# Mutating a nanobody against RPC12/RpoP

A tyrosine sits in the middle of this binding site, with aspartates to one side and a short, partly hydrophobic helix to another. It belongs to the target, DNA-directed RNA polymerase subunit RPC12/RpoP from Pseudonocardiaceae, and the binder was a 116-residue nanobody. Every structure and binding outcome here was computed, not measured.

Target sequence, possibly a single domain: MAGEQHASYADWQRTYGEYYDALPDRPGTACPNCGHHELRLVFVADESDRMGYAQFSCAHCGFGIHISLTTVPEGVEFEPITTPVEVLNARLPDFTLVHPPDAVDDDIEEVRF

Starting nanobody: QLQLVESGGGLVQAGGSLRLSCTASGSTEIMGWFRQGPGKEREFVAVIFVIFGKTYYVDSVKGRFTISRDNAKNTLYLQMNSLKSEDTAVYYCAAMKAWDPNLWYWGKGTRVTVSS

Predicted starting complex, target first:
Amino acid sequence: MAGEQHASYADWQRTYGEYYDALPDRPGTACPNCGHHELRLVFVADESDRMGYAQFSCAHCGFGIHISLTTVPEGVEFEPITTPVEVLNARLPDFTLVHPPDAVDDDIEEVRF
Amino acid sequence: QLQLVESGGGLVQAGGSLRLSCTASGSTEIMGWFRQGPGKEREFVAVIFVIFGKTYYVDSVKGRFTISRDNAKNTLYLQMNSLKSEDTAVYYCAAMKAWDPNLWYWGKGTRVTVSS
């Protein structure tokens, strides 16, 4: 059962930074939304430069953010960017996205075509 | 829901060129091309990070294929040069929707046949 969204996008970004800085060690960072220690960070990147995207979410409250481009720290595992998309869909966490302040939810107003 | 419509496939002689297009119905974070050859599993071809322009290619197409995007038209391209019979496949456009970051979408594909 997903909780209510209390944390802002900025809160999530700050928490991501704290969580990221602790890697590859086990982070003790609490979820900015619910306070539980169930944060998950999944990287999808290319081996050539260890760059790609990430998804940072809480398994307890079900909220999270998408990190558009980041670097995977040494010693941290990632999913290859070359992974077939249907496999990625099965492996990536299912969470409710916390949107940046200026974002527009295209799904609600997607009727433009 | 994100819709992706590919076009530009066809029959081409080995050594020839072809340009594939894909129009997306909404905002995307990442777009790319995958292909499925006869009797093979779908494999990665190329990807572009939309905002940053960062690209990655499978080794077998480096130097021959170029992925690009026209942001104003919300259209992804794959320029395929020096085509080989091994490039024969159905090419699928794929994208990650900005508002559903744990889900990739893909289109129905466009067939490319490279004859000797």

Numbering runs sequentially along each chain and follows no antibody scheme. In the starting model, the binder's Ile30, Phe49, Met96 and Trp104 gathered around that tyrosine, the target's Tyr53. Nearby, the binder's Phe34 and Trp106 rested against target Val85, while its Arg42 formed a salt bridge with target Glu86.

## Round 1: Y56R + W104F

Following Y56R + W104F, the nanobody was predicted to bind far less tightly than the starting design. Its Tyr56 had hydrogen-bonded to target Asp49 and the Met51 backbone. Its Trp104 had hydrogen-bonded to target Tyr53 while leaning on Val85 and Leu88. The variant could not be placed reliably, so its contacts were unknown.

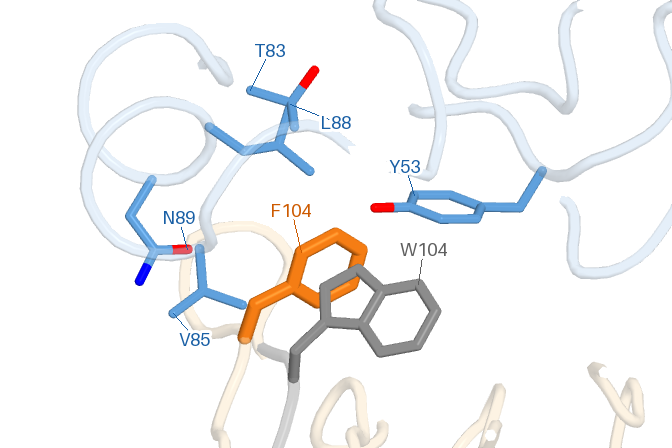
W104F near target Tyr53, Val85, Leu88 and Asn89, with the old side chain gray, the new one orange and target residues blue. Each close-up shows one of several predicted models, with close polar atoms joined by dashes; the description keeps to bonds found in a majority of the models.

## Round 2: E29L + F49V

The model said E29L + F49V greatly weakened the starting interface, leaving no trustworthy pose. Binder Glu29, in the first binding loop, had hydrogen-bonded to target Ser68, and Phe49 had covered target Gly52, Tyr53 and Leu69. A leucine side chain cannot hydrogen-bond and valine covers much less surface, so either could have contributed.

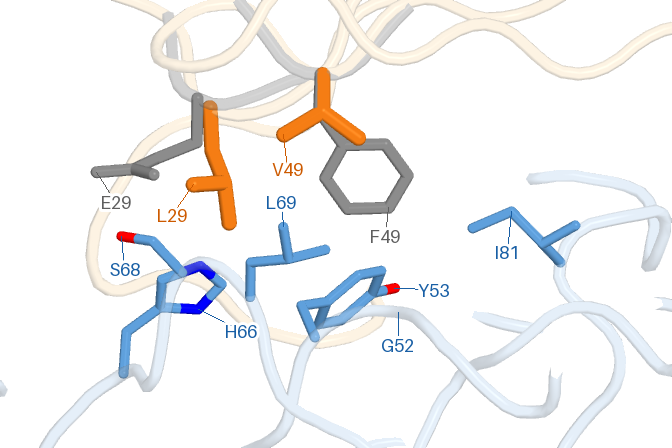
E29L + F49V laid onto the earlier pose, near target Gly52, Tyr53, Ser68 and Leu69.

## Round 3: F52M

F52M, within the second binding loop, strongly disfavored predicted binding relative to the start. The binder's Phe52 had lain against target Ser68 and Leu69, and no convincing complex emerged with methionine. Both residues are hydrophobic, which suggested that the ring's flat, rigid shape mattered.

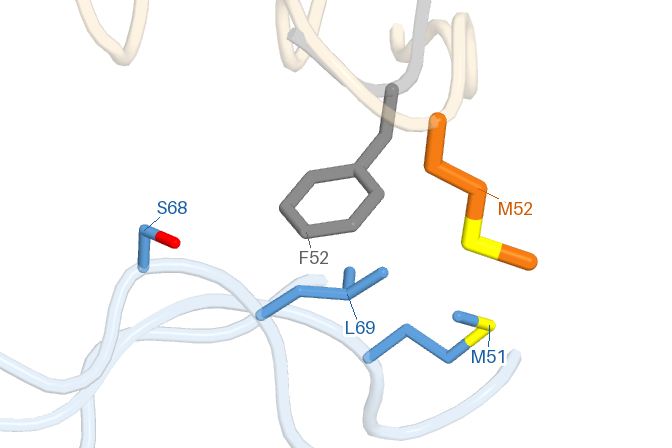
F52M beside target Met51, Ser68 and Leu69.

## Round 4: F49I + M96R

The computed verdict on F49I + M96R was much worse binding than the start. The binder's Phe49 and Met96 had both touched target Tyr53. Losing a ring and bringing a charge into that hydrophobic cluster were both plausible costs, but the variant's placement was too uncertain to say more.

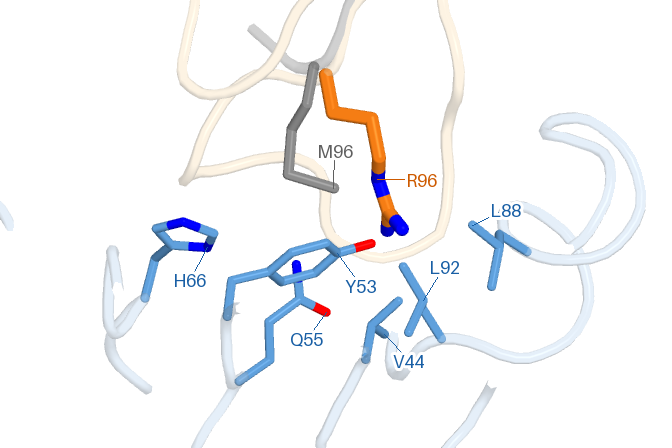
M96R laid onto the earlier pose, near target Tyr53, Gln55, His66 and Leu88.

## Round 5: K54P

With K54P included, the binder was expected to fall far short of the starting design. Its Lys54 had formed a salt bridge with target Asp49 and lain along Met51. Proline removes the charge, restricts the backbone and lacks an amide hydrogen. With no dependable pose, this round could not separate those effects.

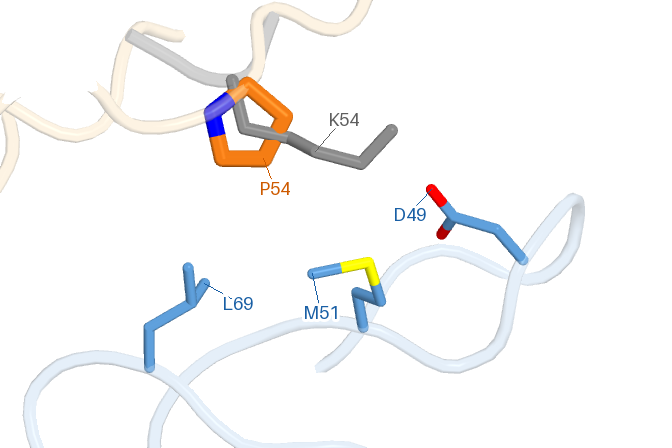
K54P beside target Asp49, Met51 and Leu69.

## Round 6: W104F

The starting binder was altered by W104F alone, and its predicted grip loosened drastically, leaving no credible complex. Phenylalanine is aromatic, but it is smaller than tryptophan and lacks the ring NH that can hydrogen-bond to target Tyr53. This mutation was enough to account for round 1, so the effect of Y56R remained unknown.

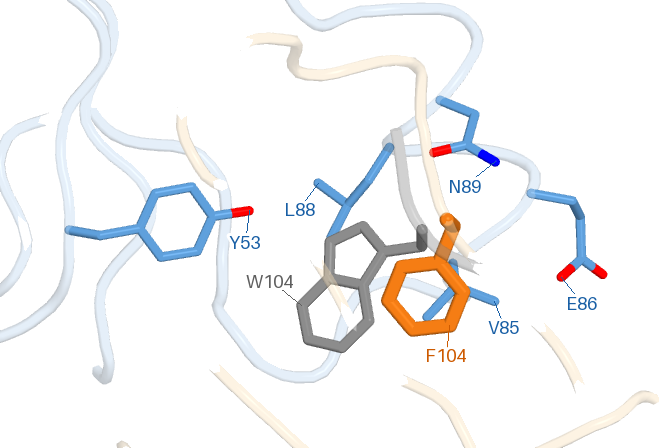
W104F laid onto the earlier pose, near target Tyr53, Val85, Leu88 and Asn89.

## Round 7: F49M

After F49M, modelled binding was far weaker than at the start. Binder Phe49 had spanned target Gly52, Tyr53 and Leu69, whereas the variant found no reliable position. Glycine leaves its backbone exposed, and a flat ring probably covers such a surface better than a flexible chain does.

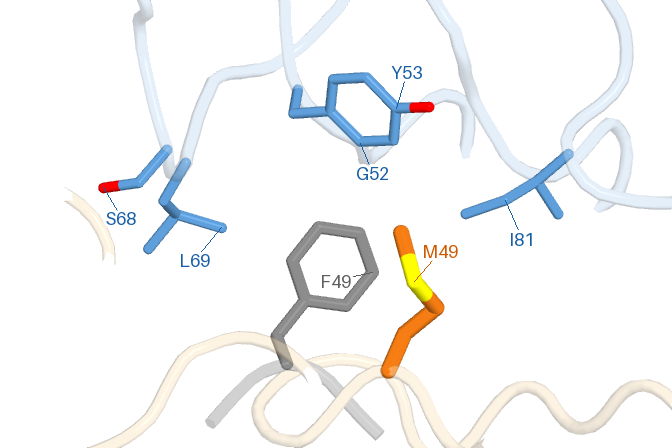
F49M beside target Gly52, Tyr53, Leu69 and Ile81.

## Round 8: I30F + K97Y

According to the model, I30F + K97Y severely weakened the starting interface. Binder Ile30 had rested on target Tyr53, while binder Lys97 only grazed target Glu110. Crowding at position 30 seemed the likelier cause, though the paired mutations and unresolved pose made that a guess.

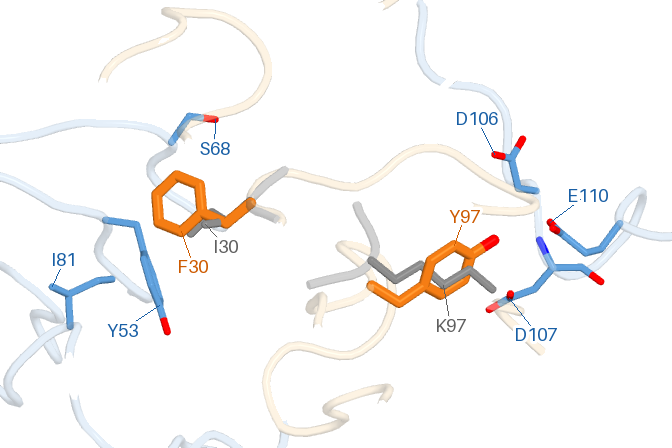
I30F + K97Y laid onto the earlier pose, near target Tyr53, Ser68, Asp107 and Glu110.

## Round 9: E29L + F49W

E29L + F49W in the binding loops heavily disfavored computed binding against the start, and no new contacts could be trusted. Leucine again removed the group that bonded to target Ser68. Tryptophan kept binder position 49 aromatic, but may have been too bulky beside target Tyr53 and Leu69.

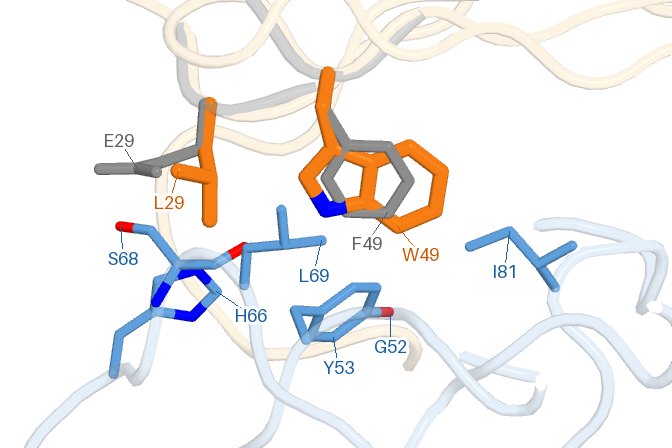
E29L + F49W laid onto the earlier pose, near target Gly52, Tyr53, Ser68 and Leu69.

## Round 10: I30V + Y56F

The prediction for I30V + Y56F was far worse binding, so the start remained the best design so far. Valine trimmed a carbon from a side chain touching target Tyr53, and phenylalanine removed the hydroxyl available to target Asp49 and the Met51 backbone. These conservative mutations left no convincing pose, but neither could be blamed individually.

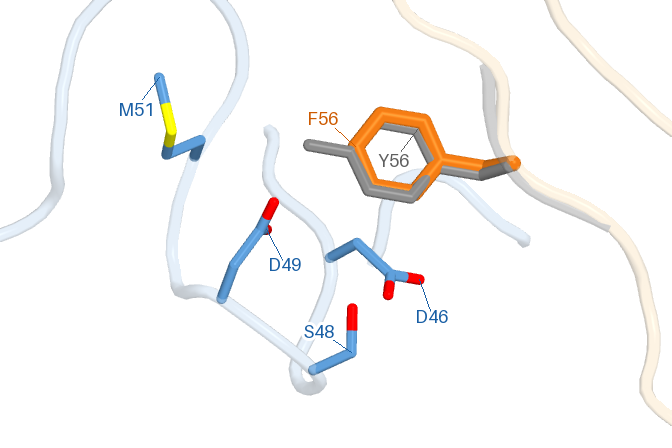
Y56F laid onto the earlier pose, near target Asp46, Asp49 and Met51.

## Round 11: N102T

With N102T included, the binder was predicted to outbind the start by a wide margin, and it became the best design so far. In the third binding loop, Asn102 had touched target Leu92 and Pro93 and hydrogen-bonded to the Pro93 backbone. Thr102 instead settled against target Phe95 and Leu97, where its methyl group probably suited the hydrophobic surface.

Elsewhere, binder Glu29 gained a hydrogen bond to target His66, and binder Trp99 bonded to target His99 and Asp105. Binder Pro101 lost touch with target Leu97. The benefit may therefore have extended beyond the mutated residue.

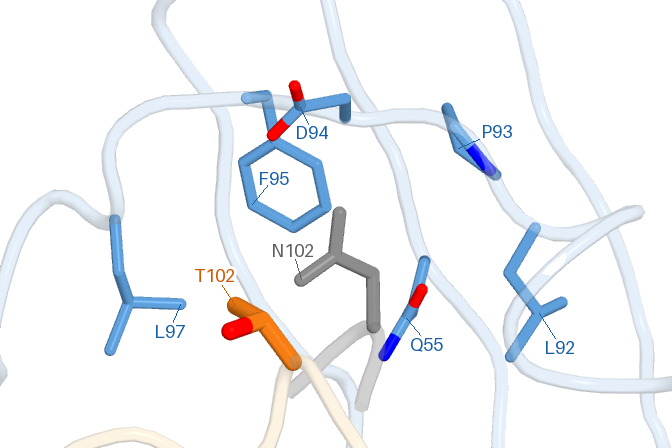
N102T among target Leu92, Pro93, Phe95 and Leu97.

## Round 12: I51R + W99E

The model said I51R + W99E strengthened the interface of the N102T design, and both mutations were carried forward. Binder Ile51 had made no consistent contact, but the longer, polar Arg51 hydrogen-bonded to target Ser68.

Binder Trp99 had lain against target His99, Ala103, Val104 and Asp105, whereas Glu99 only brushed target Leu97 and His99. The bond from binder Glu29 to target His66 also disappeared. Arginine may have outweighed these losses, or the tryptophan's contacts may have been worth little.

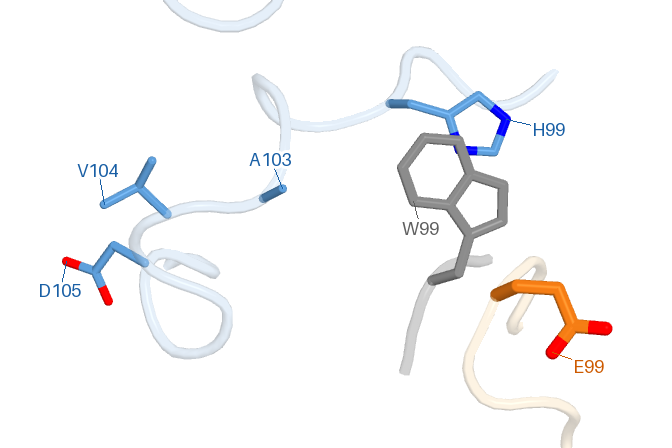
W99E near target His99, Ala103, Val104 and Asp105.

## Round 13: F52Y + L103R

F52Y + L103R, in the second and third loops, favored predicted binding, and the pair joined the best design so far. Binder Tyr52 kept a ring against target Ser68 and Leu69 and added a hydrogen bond to Ser68. Arg103 preserved leucine's contact with target Asn89 and bonded to the backbone of target Leu92 and Pro93, a natural match for arginine's hydrogen-bond donors.

Binder Trp104 also gained packing against target Tyr53, while Glu29 lost its bond to target Ser68 and Phe49 drew away from target Ile81. Both mutations added polar contacts while keeping local packing, so either could have helped.

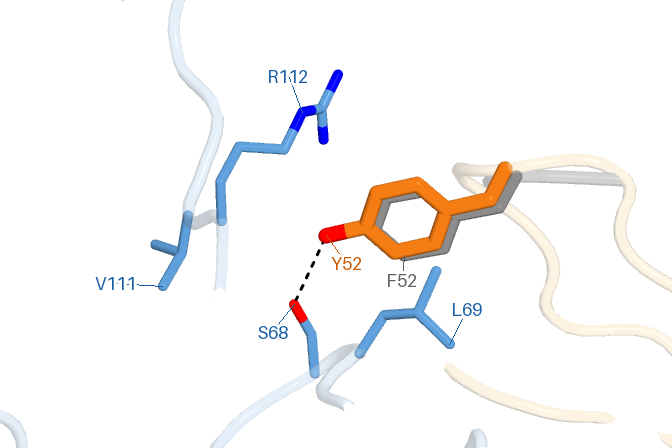
F52Y beside target Ser68, Leu69 and Val111.

## Round 14: W104F

The round 13 design was altered by W104F, which loosened its modelled grip and was dropped. Phe104 still touched target Tyr53, Val85 and Leu88, and its backbone still bonded to Asn89. The hydrogen bond to Tyr53 was gone, however, and binder Thr102 slipped off target Leu97. This pointed to tryptophan's ring NH as valuable. The penalty was milder than in round 6, perhaps because the rest of the interface now held the pose.

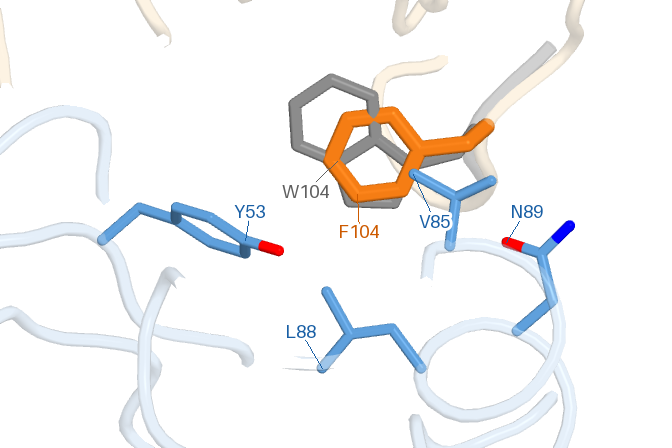
W104F among target Tyr53, Val85, Leu88 and Asn89.

## Round 15: K97D

Following K97D, the nanobody was predicted to bind about as tightly as the best design so far, and the mutation was not kept. Neither side chain engaged the target consistently, which probably explained why reversing the charge mattered so little. Target Ser68 traded a hydrogen bond with binder Tyr52 for one with Glu29.

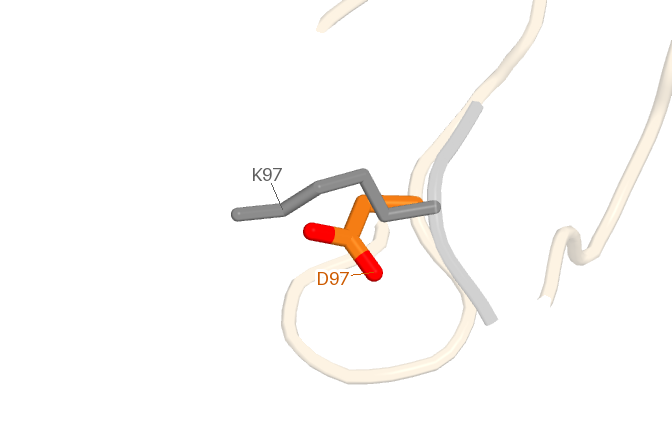
K97D, with no target residue close enough to draw.

## Round 16: I30E + M96T

In the model, I30E + M96T greatly weakened the interface relative to the best design so far. Binder Ile30 and Met96 had both pressed against target Tyr53. Neither replacement kept a lasting contact, and the nanobody adopted a different pose. A charged glutamate and a short, polar threonine probably made poor cover for the tyrosine ring, though their separate effects were unknown.

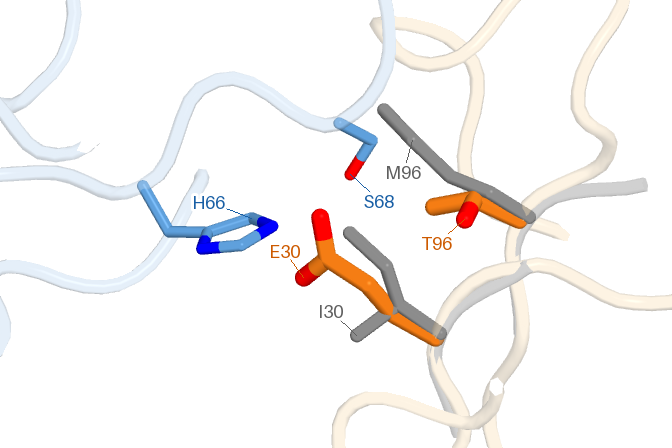
I30E + M96T near target His66 and Ser68, with the old binder laid onto the new pose.

## Round 17: Y56T

Y56T, just past the second loop, was roughly neutral for predicted binding and was not adopted. Binder Tyr56 had touched target Asp46 and Asp49, hydrogen-bonding to the latter. Thr56 bonded to Asp46 instead and touched target Ile81. Binder Lys54 gained a salt bridge to target Asp46 and Phe44 reached target Ile81, while Trp104 lost its packing on target Tyr53. A smaller hydroxyl-bearing residue could apparently serve this acidic patch too.

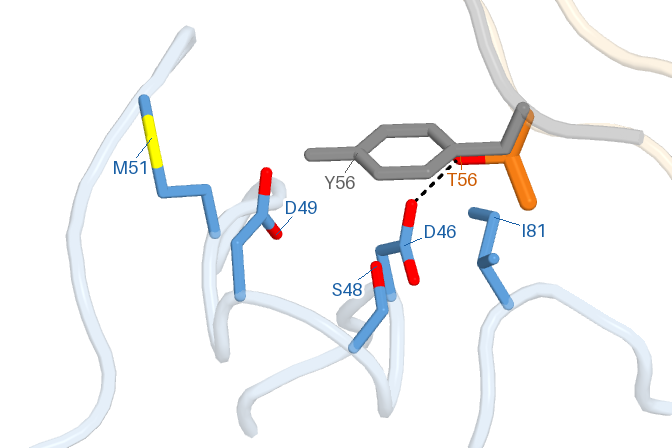
Y56T beside target Asp46, Asp49, Met51 and Ile81.

## Round 18: K54N

The computed verdict on K54N was little change from the best design so far, which stayed in place. Binder Asn54 gave up the salt bridge to target Asp49 and only skimmed Met51 and Leu69, with small contact shifts elsewhere. The charge thus looked dispensable. Proline's effect in round 5 more likely came from the backbone, although that was tested in a different design.

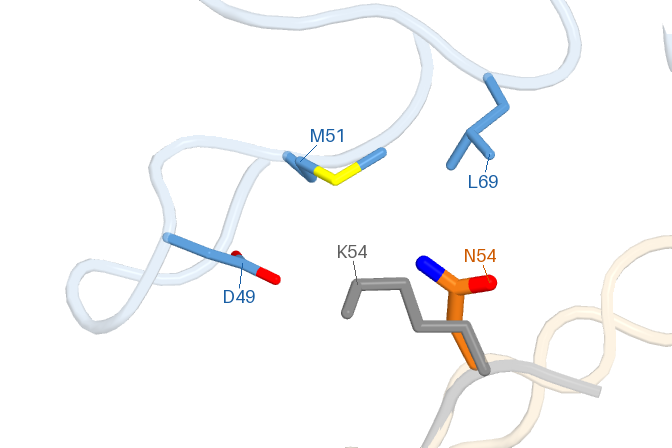
K54N beside target Asp49, Met51 and Leu69.

## What this target wants from a binder

The best design overall came from round 13 and carried I51R + F52Y + W99E + N102T + L103R. It was predicted to bind far better than the start, with a confidently modelled interface.

Final sequence: QLQLVESGGGLVQAGGSLRLSCTASGSTEIMGWFRQGPGKEREFVAVIFVRYGKTYYVDSVKGRFTISRDNAKNTLYLQMNSLKSEDTAVYYCAAMKAEDPTRWYWGKGTRVTVSS

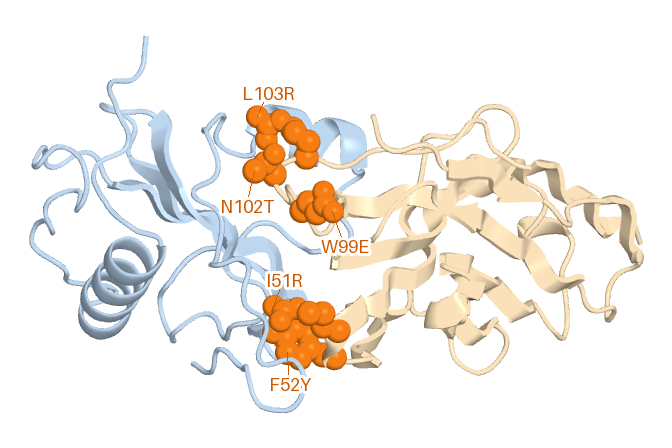
The final complex, with the target pale blue, the binder pale orange and side chains that differ from the start as orange spheres.

The predictions favored a hydrophobic collar around target Tyr53, built from the binder's Ile30, Phe49, Met96 and Trp104. Single mutations supported phenylalanine at 49 and tryptophan, with its hydrogen bond, at 104. The case for Ile30 and Met96 rested on paired mutations.

Around that core, they favored an aromatic ring at binder position 52 against target Ser68 and Leu69, and threonine at 102 against target Phe95 and Leu97. Hydrogen-bond donors at binder positions 51, 52 and 103 accompanied further gains, though none was tested alone. Binder position 56 accepted tyrosine or threonine, 54 accepted asparagine, and 97 tolerated a charge reversal.

The models argued against proline at binder position 54, methionine in place of the rings at 49 or 52, and resizing or charging the side chains that surround the target's central tyrosine.